# A minibinder for the DNA polymerase III chi subunit

The target is the chi subunit of DNA polymerase III from Tibeticola.

Target sequence: MKPEVFFLLNAHDPTAQVCRVVRRMLTRGSTVAICANSERLSLIDRALWSADAQSFVPHCRSSVPEPLRRYTPVLLYEEREAAPPAETLIHLGATLAPGWSGFERVVEIVGDNPSSVAEARQLWRGYTAHGCKPQHHDLSLRAGGADA

Starting binder sequence: MKKIINNKVPEDEKVIIGGFVAKNEESKKKIIDLLKKEPTLKIYDVEDNIIRILIKDKKDAEKIKKKIKLLD

In silico complex, binder last:
């Protein structure tokens, strides 16, 4: 079974966009894995703790021992690590995330700079080569709402 | 890098990992002192200005988040 693949294009603030997608997925009852490089994960970790004063997003690194992470709905992993179990993958990076094909849904967050666009085109080709049919949403065309 | 890990993780108990970001060292000390007084949570890691905790109920974490806002 192949994941549903969505590209969110032209994210002005990719870290903030990740946080918005996380909240949407949790509202739908989905568990979430987030894959990115170490620097990006550090920014996401801090943003999830600092977000909305009325909400609390439990999360940890996938490397945290099983008893500590068992009931944590959002797991962060680096591109060199094995994918943890979750329903939705959120990814920022140039190459297909480890374990991407095991998720029900994959959300690719693409920044608004030329190198991010080039990376997204490469990822799109990778998904289509594996028989996926990616969809896209251009965030620069929205007036204040987001679908993922 | 220093880590503060409270005792054993309950093997058969549901726990959730939460966390707080302190804006400076003074705030970090106040948050840690407040958290140590809470019987329903344990501090399991302190890295830089991020304090990570184990909690049994998401509502307890929300109450603590409100108390921490009052420290400012």

Every structure and binding outcome here comes from computation rather than experiment.

1. Should the binder carry p.Ile16Met, its predicted affinity rises. The starting design has no reliable placement on the target, whereas Met16, in the binder's second strand, settles against target Pro58, Tyr71 and Pro73. A longer, flexible, nonpolar side chain probably fits among these rings better than branched isoleucine. This variant becomes the baseline.

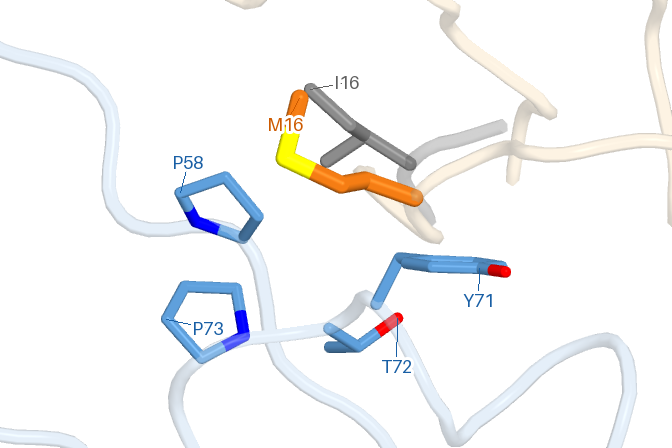
p.Ile16Met, with the old side chain gray, the new one orange, and target Pro58, Tyr71, Thr72 and Pro73 blue. Throughout, dashed lines are the polar contacts of just the one model drawn; the text counts only contacts that most of the models share.

2. The bottom line on p.Ile17Val is that predicted binding is essentially unaffected. Either residue forms main-chain hydrogen bonds to target His59 and Thr72 and rests against Cys60 and Leu68. Valine loses target Val64, while binder Met16 gains Thr72. The preserved backbone bonds may explain the tolerance, and the baseline keeps Ile17.

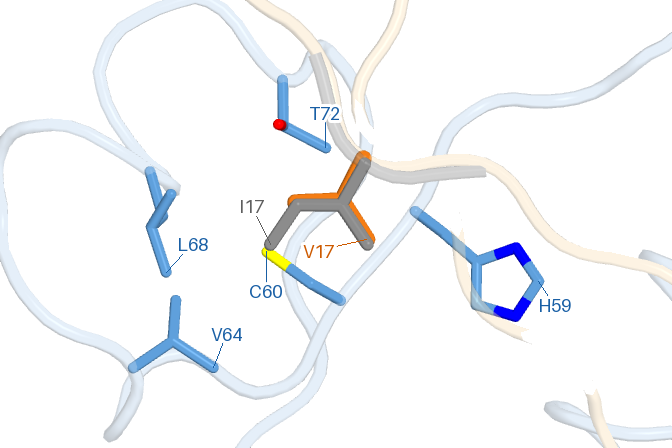
p.Ile17Val beside target His59, Cys60, Val64, Leu68 and Thr72.

3. Once p.Met16Arg is made, the modelled interaction is undermined. Methionine's fit against target Pro58, Tyr71 and Pro73 gives way to an uncertain binding mode. Arginine is also long and flexible, but its charged tip is probably costly to bury in this largely nonpolar patch. Met16 stays.

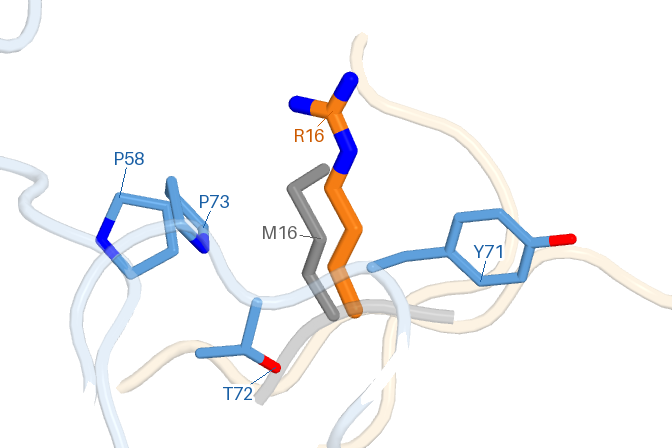
p.Met16Arg with target Pro58, Tyr71, Thr72 and Pro73.

4. Summed up in a word, the prediction for p.Tyr44Asp is worse. Neither residue at this third-strand position touches the target consistently, and the only gain is between binder Met1 and target Arg61. The contacts do not explain the decline, and Tyr44 is retained.

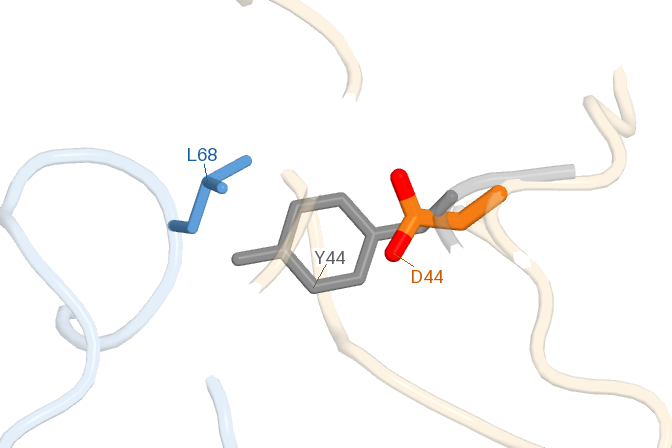
p.Tyr44Asp near target Leu68.

5. Given p.Glu11Met, binding is expected to be about the same. This loop position makes no lasting target contact with either side chain, so exchanging charge for a nonpolar group appears to matter little. Binder Met16 picks up target Thr72, but the baseline stands.

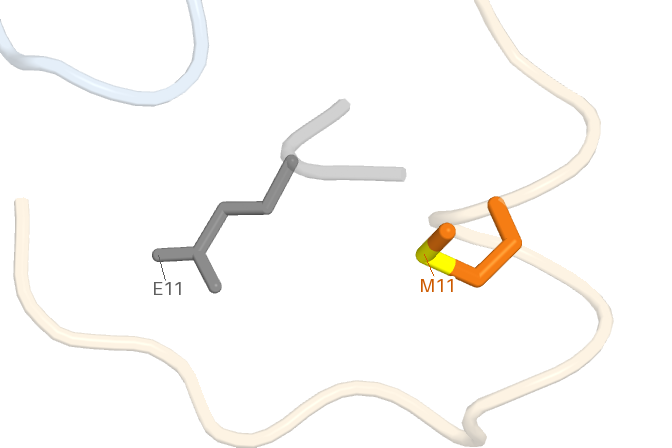
p.Glu11Met, with the old binder laid onto the new pose and no target residue near enough to draw.

6. According to the prediction, p.Glu11Gln, p.Val15Ile, p.Phe20Arg and p.Tyr44Ser together make the binder far worse at holding the target. In the baseline, binder Phe20 lies against target Phe56, and binder Val15 grazes target Leu68, Tyr71 and Thr72. The variant cannot be placed reliably and is dropped. Replacing an aromatic contact with a charge may contribute, though that mutation is not tested alone.

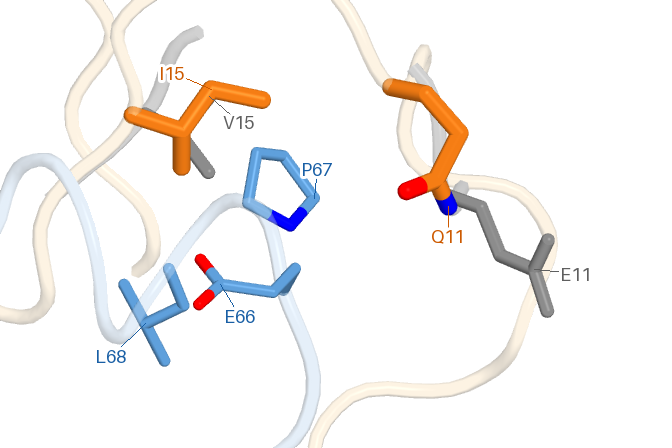
p.Val15Ile and p.Glu11Gln with target Glu66, Pro67 and Leu68.

7. Should the binder carry p.Ile17Val, p.Ile50Val and p.Ala61Leu, its predicted affinity falls sharply. No dependable complex emerges, and the baseline is kept. Beforehand, binder Ile50 in the fourth strand meets target Arg46, and binder Ala61 in the second helix meets target Phe56. Since Val17 is tolerated alone, suspicion falls on the other two mutations.

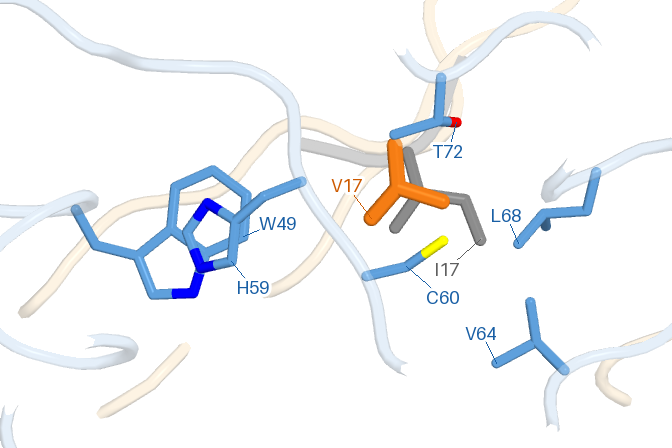
p.Ile17Val amid target Trp49, His59, Cys60, Val64, Leu68 and Thr72.

8. The bottom line on p.Ala61Leu alone is much poorer predicted binding. Alanine presents only a methyl group to target Phe56, and with leucine the binder loses its defined placement, probably through crowding. This mutation could by itself account for the previous result, and it is discarded.

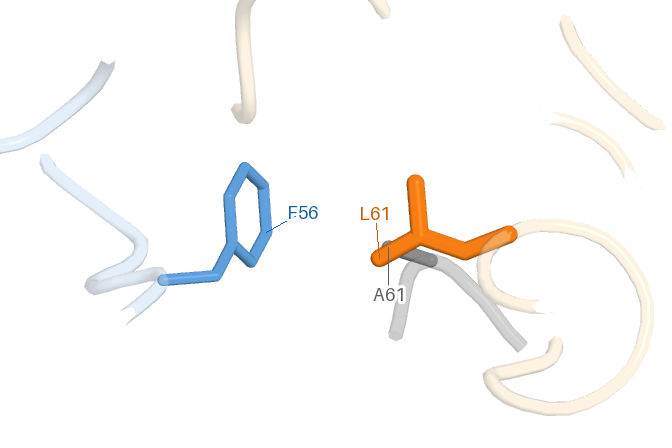
p.Ala61Leu beside target Phe56.

9. Once p.Glu11His, p.Lys14Tyr, p.Val15Phe and p.Ile17Val are made, the computed interaction is weakened. In the baseline loop, binder Lys14 leans on target Tyr71 and binder Val15 only brushes the surface. The variant's position is uncertain. Larger rings may fit poorly just ahead of the strand that pairs with target His59, but the effects cannot be separated. None is carried forward.

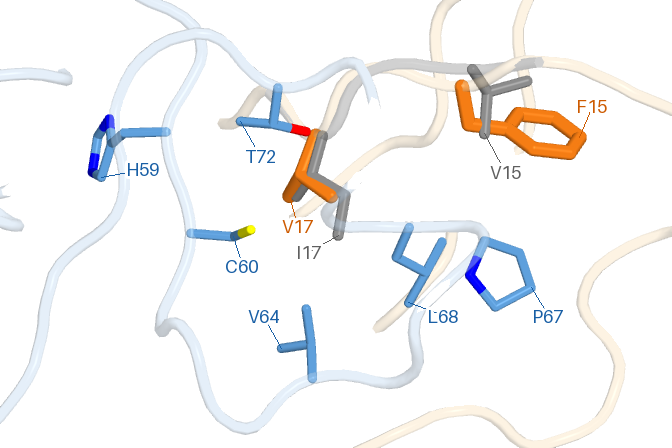
p.Ile17Val and p.Val15Phe with target His59, Cys60, Val64, Pro67, Leu68 and Thr72.

10. Summed up briefly, the prediction for p.Lys65Phe is far better. Lys65, in the binder's second helix, hydrogen-bonds to the backbone of target Asp52 and Ser55 and touches Ala53. Phenylalanine gives up those bonds and lies against target Ala53, Ser55 and Phe56. Burying a ring on this loop plausibly pays more than hydrogen bonds that compete with water. Elsewhere, binder Val21 gains contact with target Arg46 and a backbone bond with Trp49, while binder Met16 trades target Tyr71 and Pro73 for Thr72. This is the new baseline.

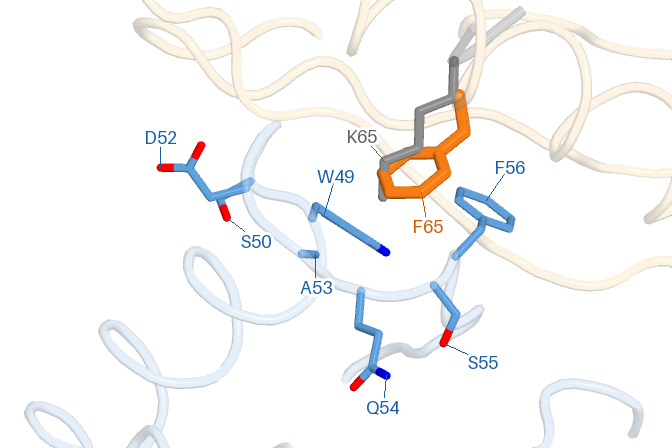
p.Lys65Phe with nearby target residues, including Asp52, Ala53, Ser55 and Phe56.

11. Given p.Ile17Tyr, p.Val21Met, p.Glu62Lys and p.Phe65Leu, binding is expected to be greatly diminished. Binder Ile17 and Val21 pair through their backbones with target His59 and Trp49, while binder Glu62 and Phe65 both contact target Phe56. Disturbing strand and helix together may be why no convincing arrangement remains. The baseline is unchanged.

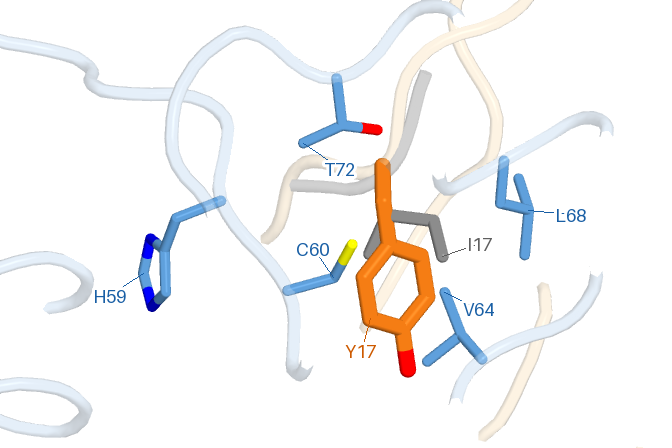
p.Ile17Tyr beside target His59, Cys60, Val64, Leu68 and Thr72.

12. According to the prediction, p.Arg52Trp, p.Leu54Met and p.Ala61Ser leave the binder much less able to hold the target. Binder Arg52, in the fourth strand, forms a salt bridge with target Asp45 and rests on Trp49; binder Leu54 and Ala61 meet target Leu68 and Phe56, respectively. The variant lacks a settled orientation and is set aside. Tryptophan cannot supply the ion pair, which is one possible cause.

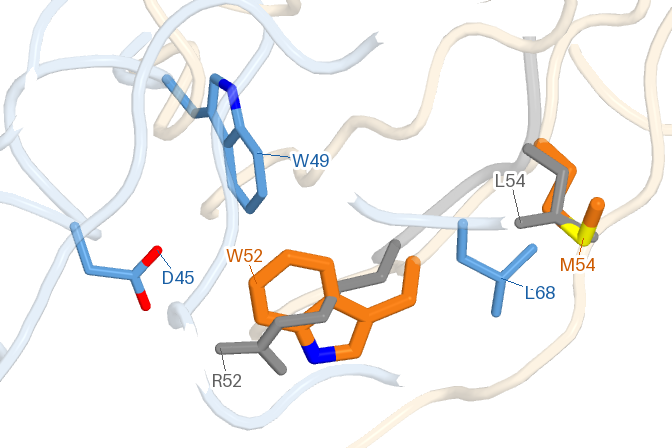
p.Arg52Trp and p.Leu54Met laid onto the earlier design's pose, with target Asp45, Trp49 and Leu68.

13. Should the binder carry p.Lys3Glu, p.Asn49Asp and p.Ala61Gly, its predicted affinity rises. Asp49, in a binder loop, forms a salt bridge with target Arg46 where asparagine has no steady partner. Gly61 only skims target Phe56, and position 3 remains out of contact. Binder Val15 and Tyr44 gain target Leu68 and binder Lys69 gains target Ala51, while binder Ile50 and Arg52 ease off target Trp49. The new charge pair is an attractive explanation, although it is not isolated. All three mutations enter the baseline.

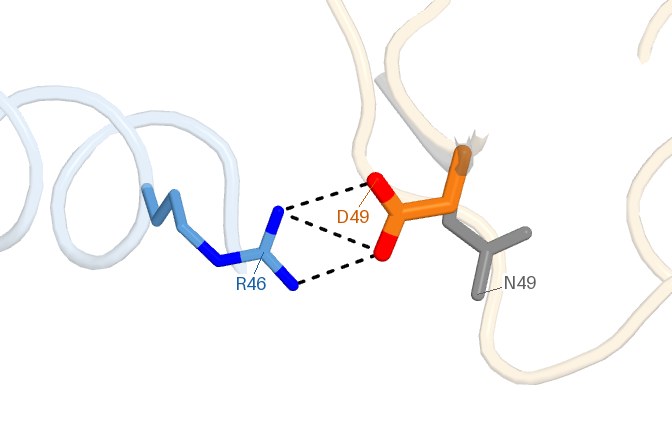
p.Asn49Asp with target Arg46.

14. The bottom line on p.Glu11Arg, p.Lys14Pro and p.Arg52Ile is far poorer predicted binding. Ile52 touches target Trp49 but forfeits the salt bridge with Asp45, and position 11 loses its backbone hydrogen bond to target Arg70. Pro14 keeps the contact with target Tyr71. Binder Tyr44 and Lys69 also release target Leu68 and Ala51. The added nonpolar contact apparently cannot repay these losses, and the baseline stands.

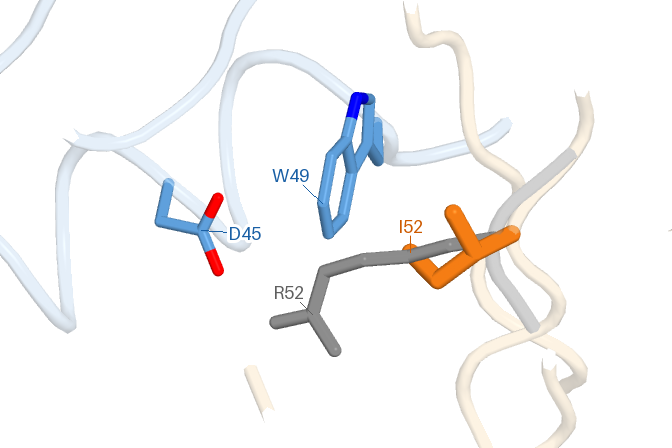
p.Arg52Ile with target Asp45 and Trp49.

15. Once p.Val15Lys, p.Gly19Gln, p.Tyr44Glu and p.Ile50Asn are made, the modelled interaction is severely undermined. Binder Val15 and Tyr44 previously cover target Leu68, while binder Gly19 and Ile50 lightly touch the region around target Trp49. Charges beside leucine and extra bulk in place of glycine could both be unfavorable, but there is no trustworthy complex to inspect. The variant is dropped.

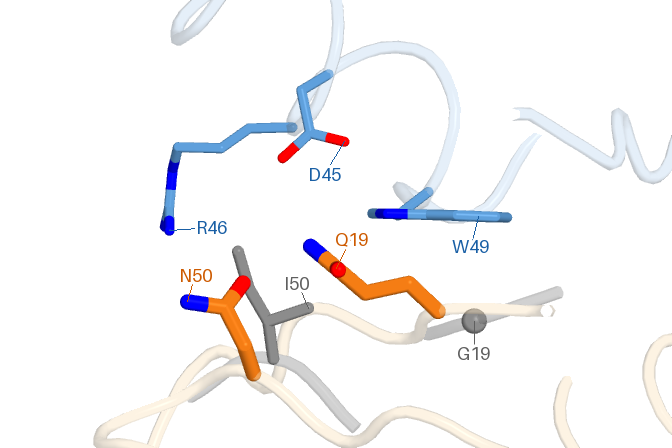
p.Gly19Gln and p.Ile50Asn laid onto the earlier design's pose, with target Asp45, Arg46 and Trp49.

16. In a word, the prediction for p.Lys42Arg is neutral. The exchange keeps a positive charge at a binder loop position with no persistent target contact before or after, which probably explains the indifference. The baseline stays as it is.

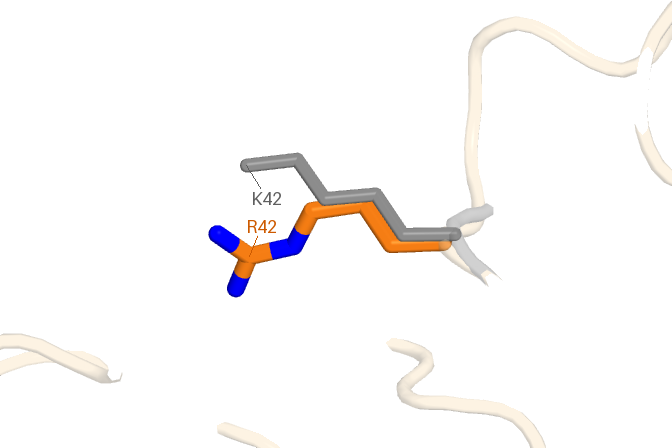
p.Lys42Arg, with no target residue close enough to draw.

17. Given p.Glu11Asp, p.Phe20Val, p.Leu34Phe and p.Lys42Arg, binding is expected to improve. Asp11 preserves the backbone bond to target Arg70, and position 20 leaves target Phe56 to graze Trp49. Positions 34, in the first helix, and 42 have no steady target partner. Binder Met16 regains target Tyr71 and Pro73, and binder Tyr44 takes over target Val64 from binder Ile17, while binder Phe65 and Lys69 lose target Ser55 and Ala51. The binder may be seated slightly differently, but no single mutation clearly explains the gain. All four join the baseline.

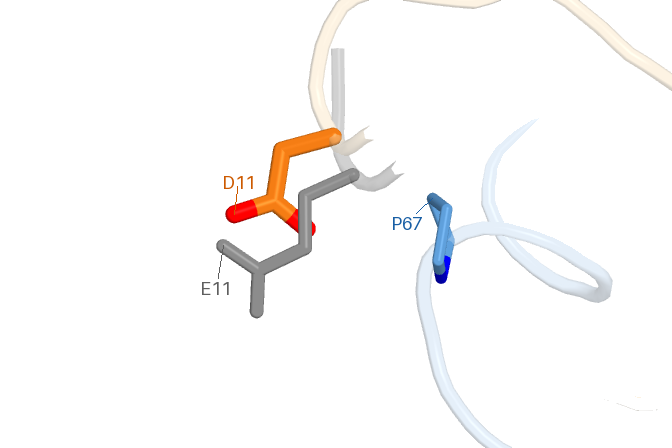
p.Glu11Asp near target Pro67.

18. According to the prediction, p.Gly19Val makes the binder worse at holding the target. Glycine, in the second strand, scarcely meets target Trp49 and Phe56, whereas valine presses against His59. Binder Met16 shifts from target Tyr71 and Pro73 to Phe56, target Val64 passes from binder Tyr44 back to Ile17, and binder Val20 settles on target Trp49. The added bulk seems to displace more useful packing, so Gly19 stays.

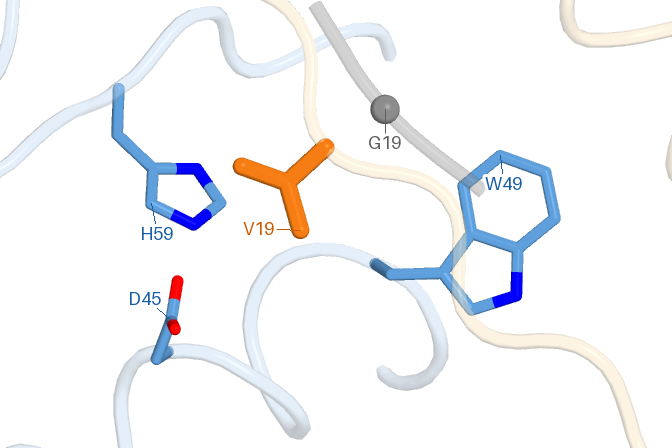
p.Gly19Val with target Asp45, Trp49 and His59.

19. Should the binder carry p.Asn7Gly, p.Met16Phe, p.Lys58Ser and p.Phe65Glu, its predicted affinity falls steeply. Phe16 merely brushes target Leu68 and Tyr71 in place of methionine's close fit, and Glu65 keeps target Phe56 but loses Asp52 and Ala53. Ser58 gives up target Pro58, and Gly7 loses a faint touch on target Pro65 and Leu68. Binder Ile17 leaves target Cys60 and its backbone partner His59 for Trp49 and Pro58; binder Asp11 loses target Arg70, while binder Val9 gains target Pro65. The strand appears to slip out of alignment, and the variant is not kept.

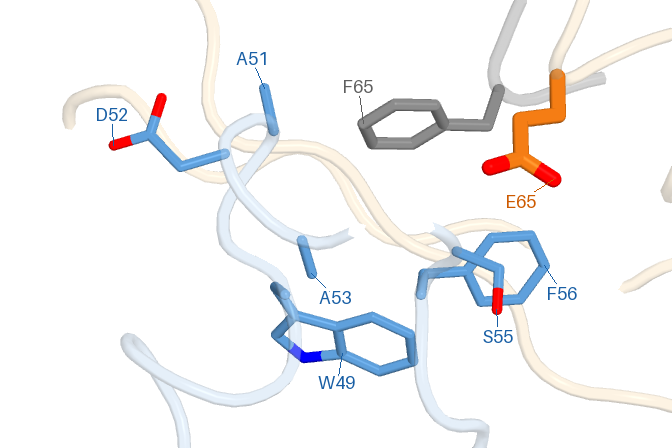
p.Phe65Glu with target Trp49, Ala51, Asp52, Ala53, Ser55 and Phe56.

The best design overall is variant 17, which has a confidently modelled interface and is predicted to bind far better than the start. It carries p.Lys3Glu, p.Glu11Asp, p.Ile16Met, p.Phe20Val, p.Leu34Phe, p.Lys42Arg, p.Asn49Asp, p.Ala61Gly and p.Lys65Phe.

Final binder sequence: MKEIINNKVPDDEKVMIGGVVAKNEESKKKIIDFLKKEPTLRIYDVEDDIIRILIKDKKDGEKIFKKIKLLD

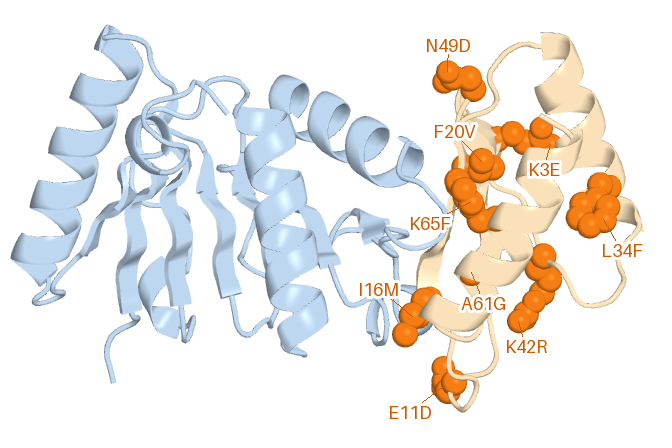
The final complex, with the target pale blue, the binder pale orange and side chains that differ from the start as orange spheres.

The predictions favor a binder strand paired with target His59 through the backbone of position 17, where isoleucine or valine serves. The clearest side-chain preferences are flexible, nonpolar methionine at binder position 16, against target Pro58, Tyr71 and Pro73, and phenylalanine at 65, against target Ala53 and Phe56. On the less direct evidence of combined mutations, they also favor binder Asp49 and Arg52 opposite target Arg46 and Asp45, and largely nonpolar side chains at binder positions 15, 44 and 54 around target Leu68.

They disfavor arginine at binder position 16, acidic residues at 44, and bulk where the partners approach closely. Binder position 19 is predicted to do better as glycine than valine, and position 61, facing target Phe56, as alanine or glycine rather than leucine.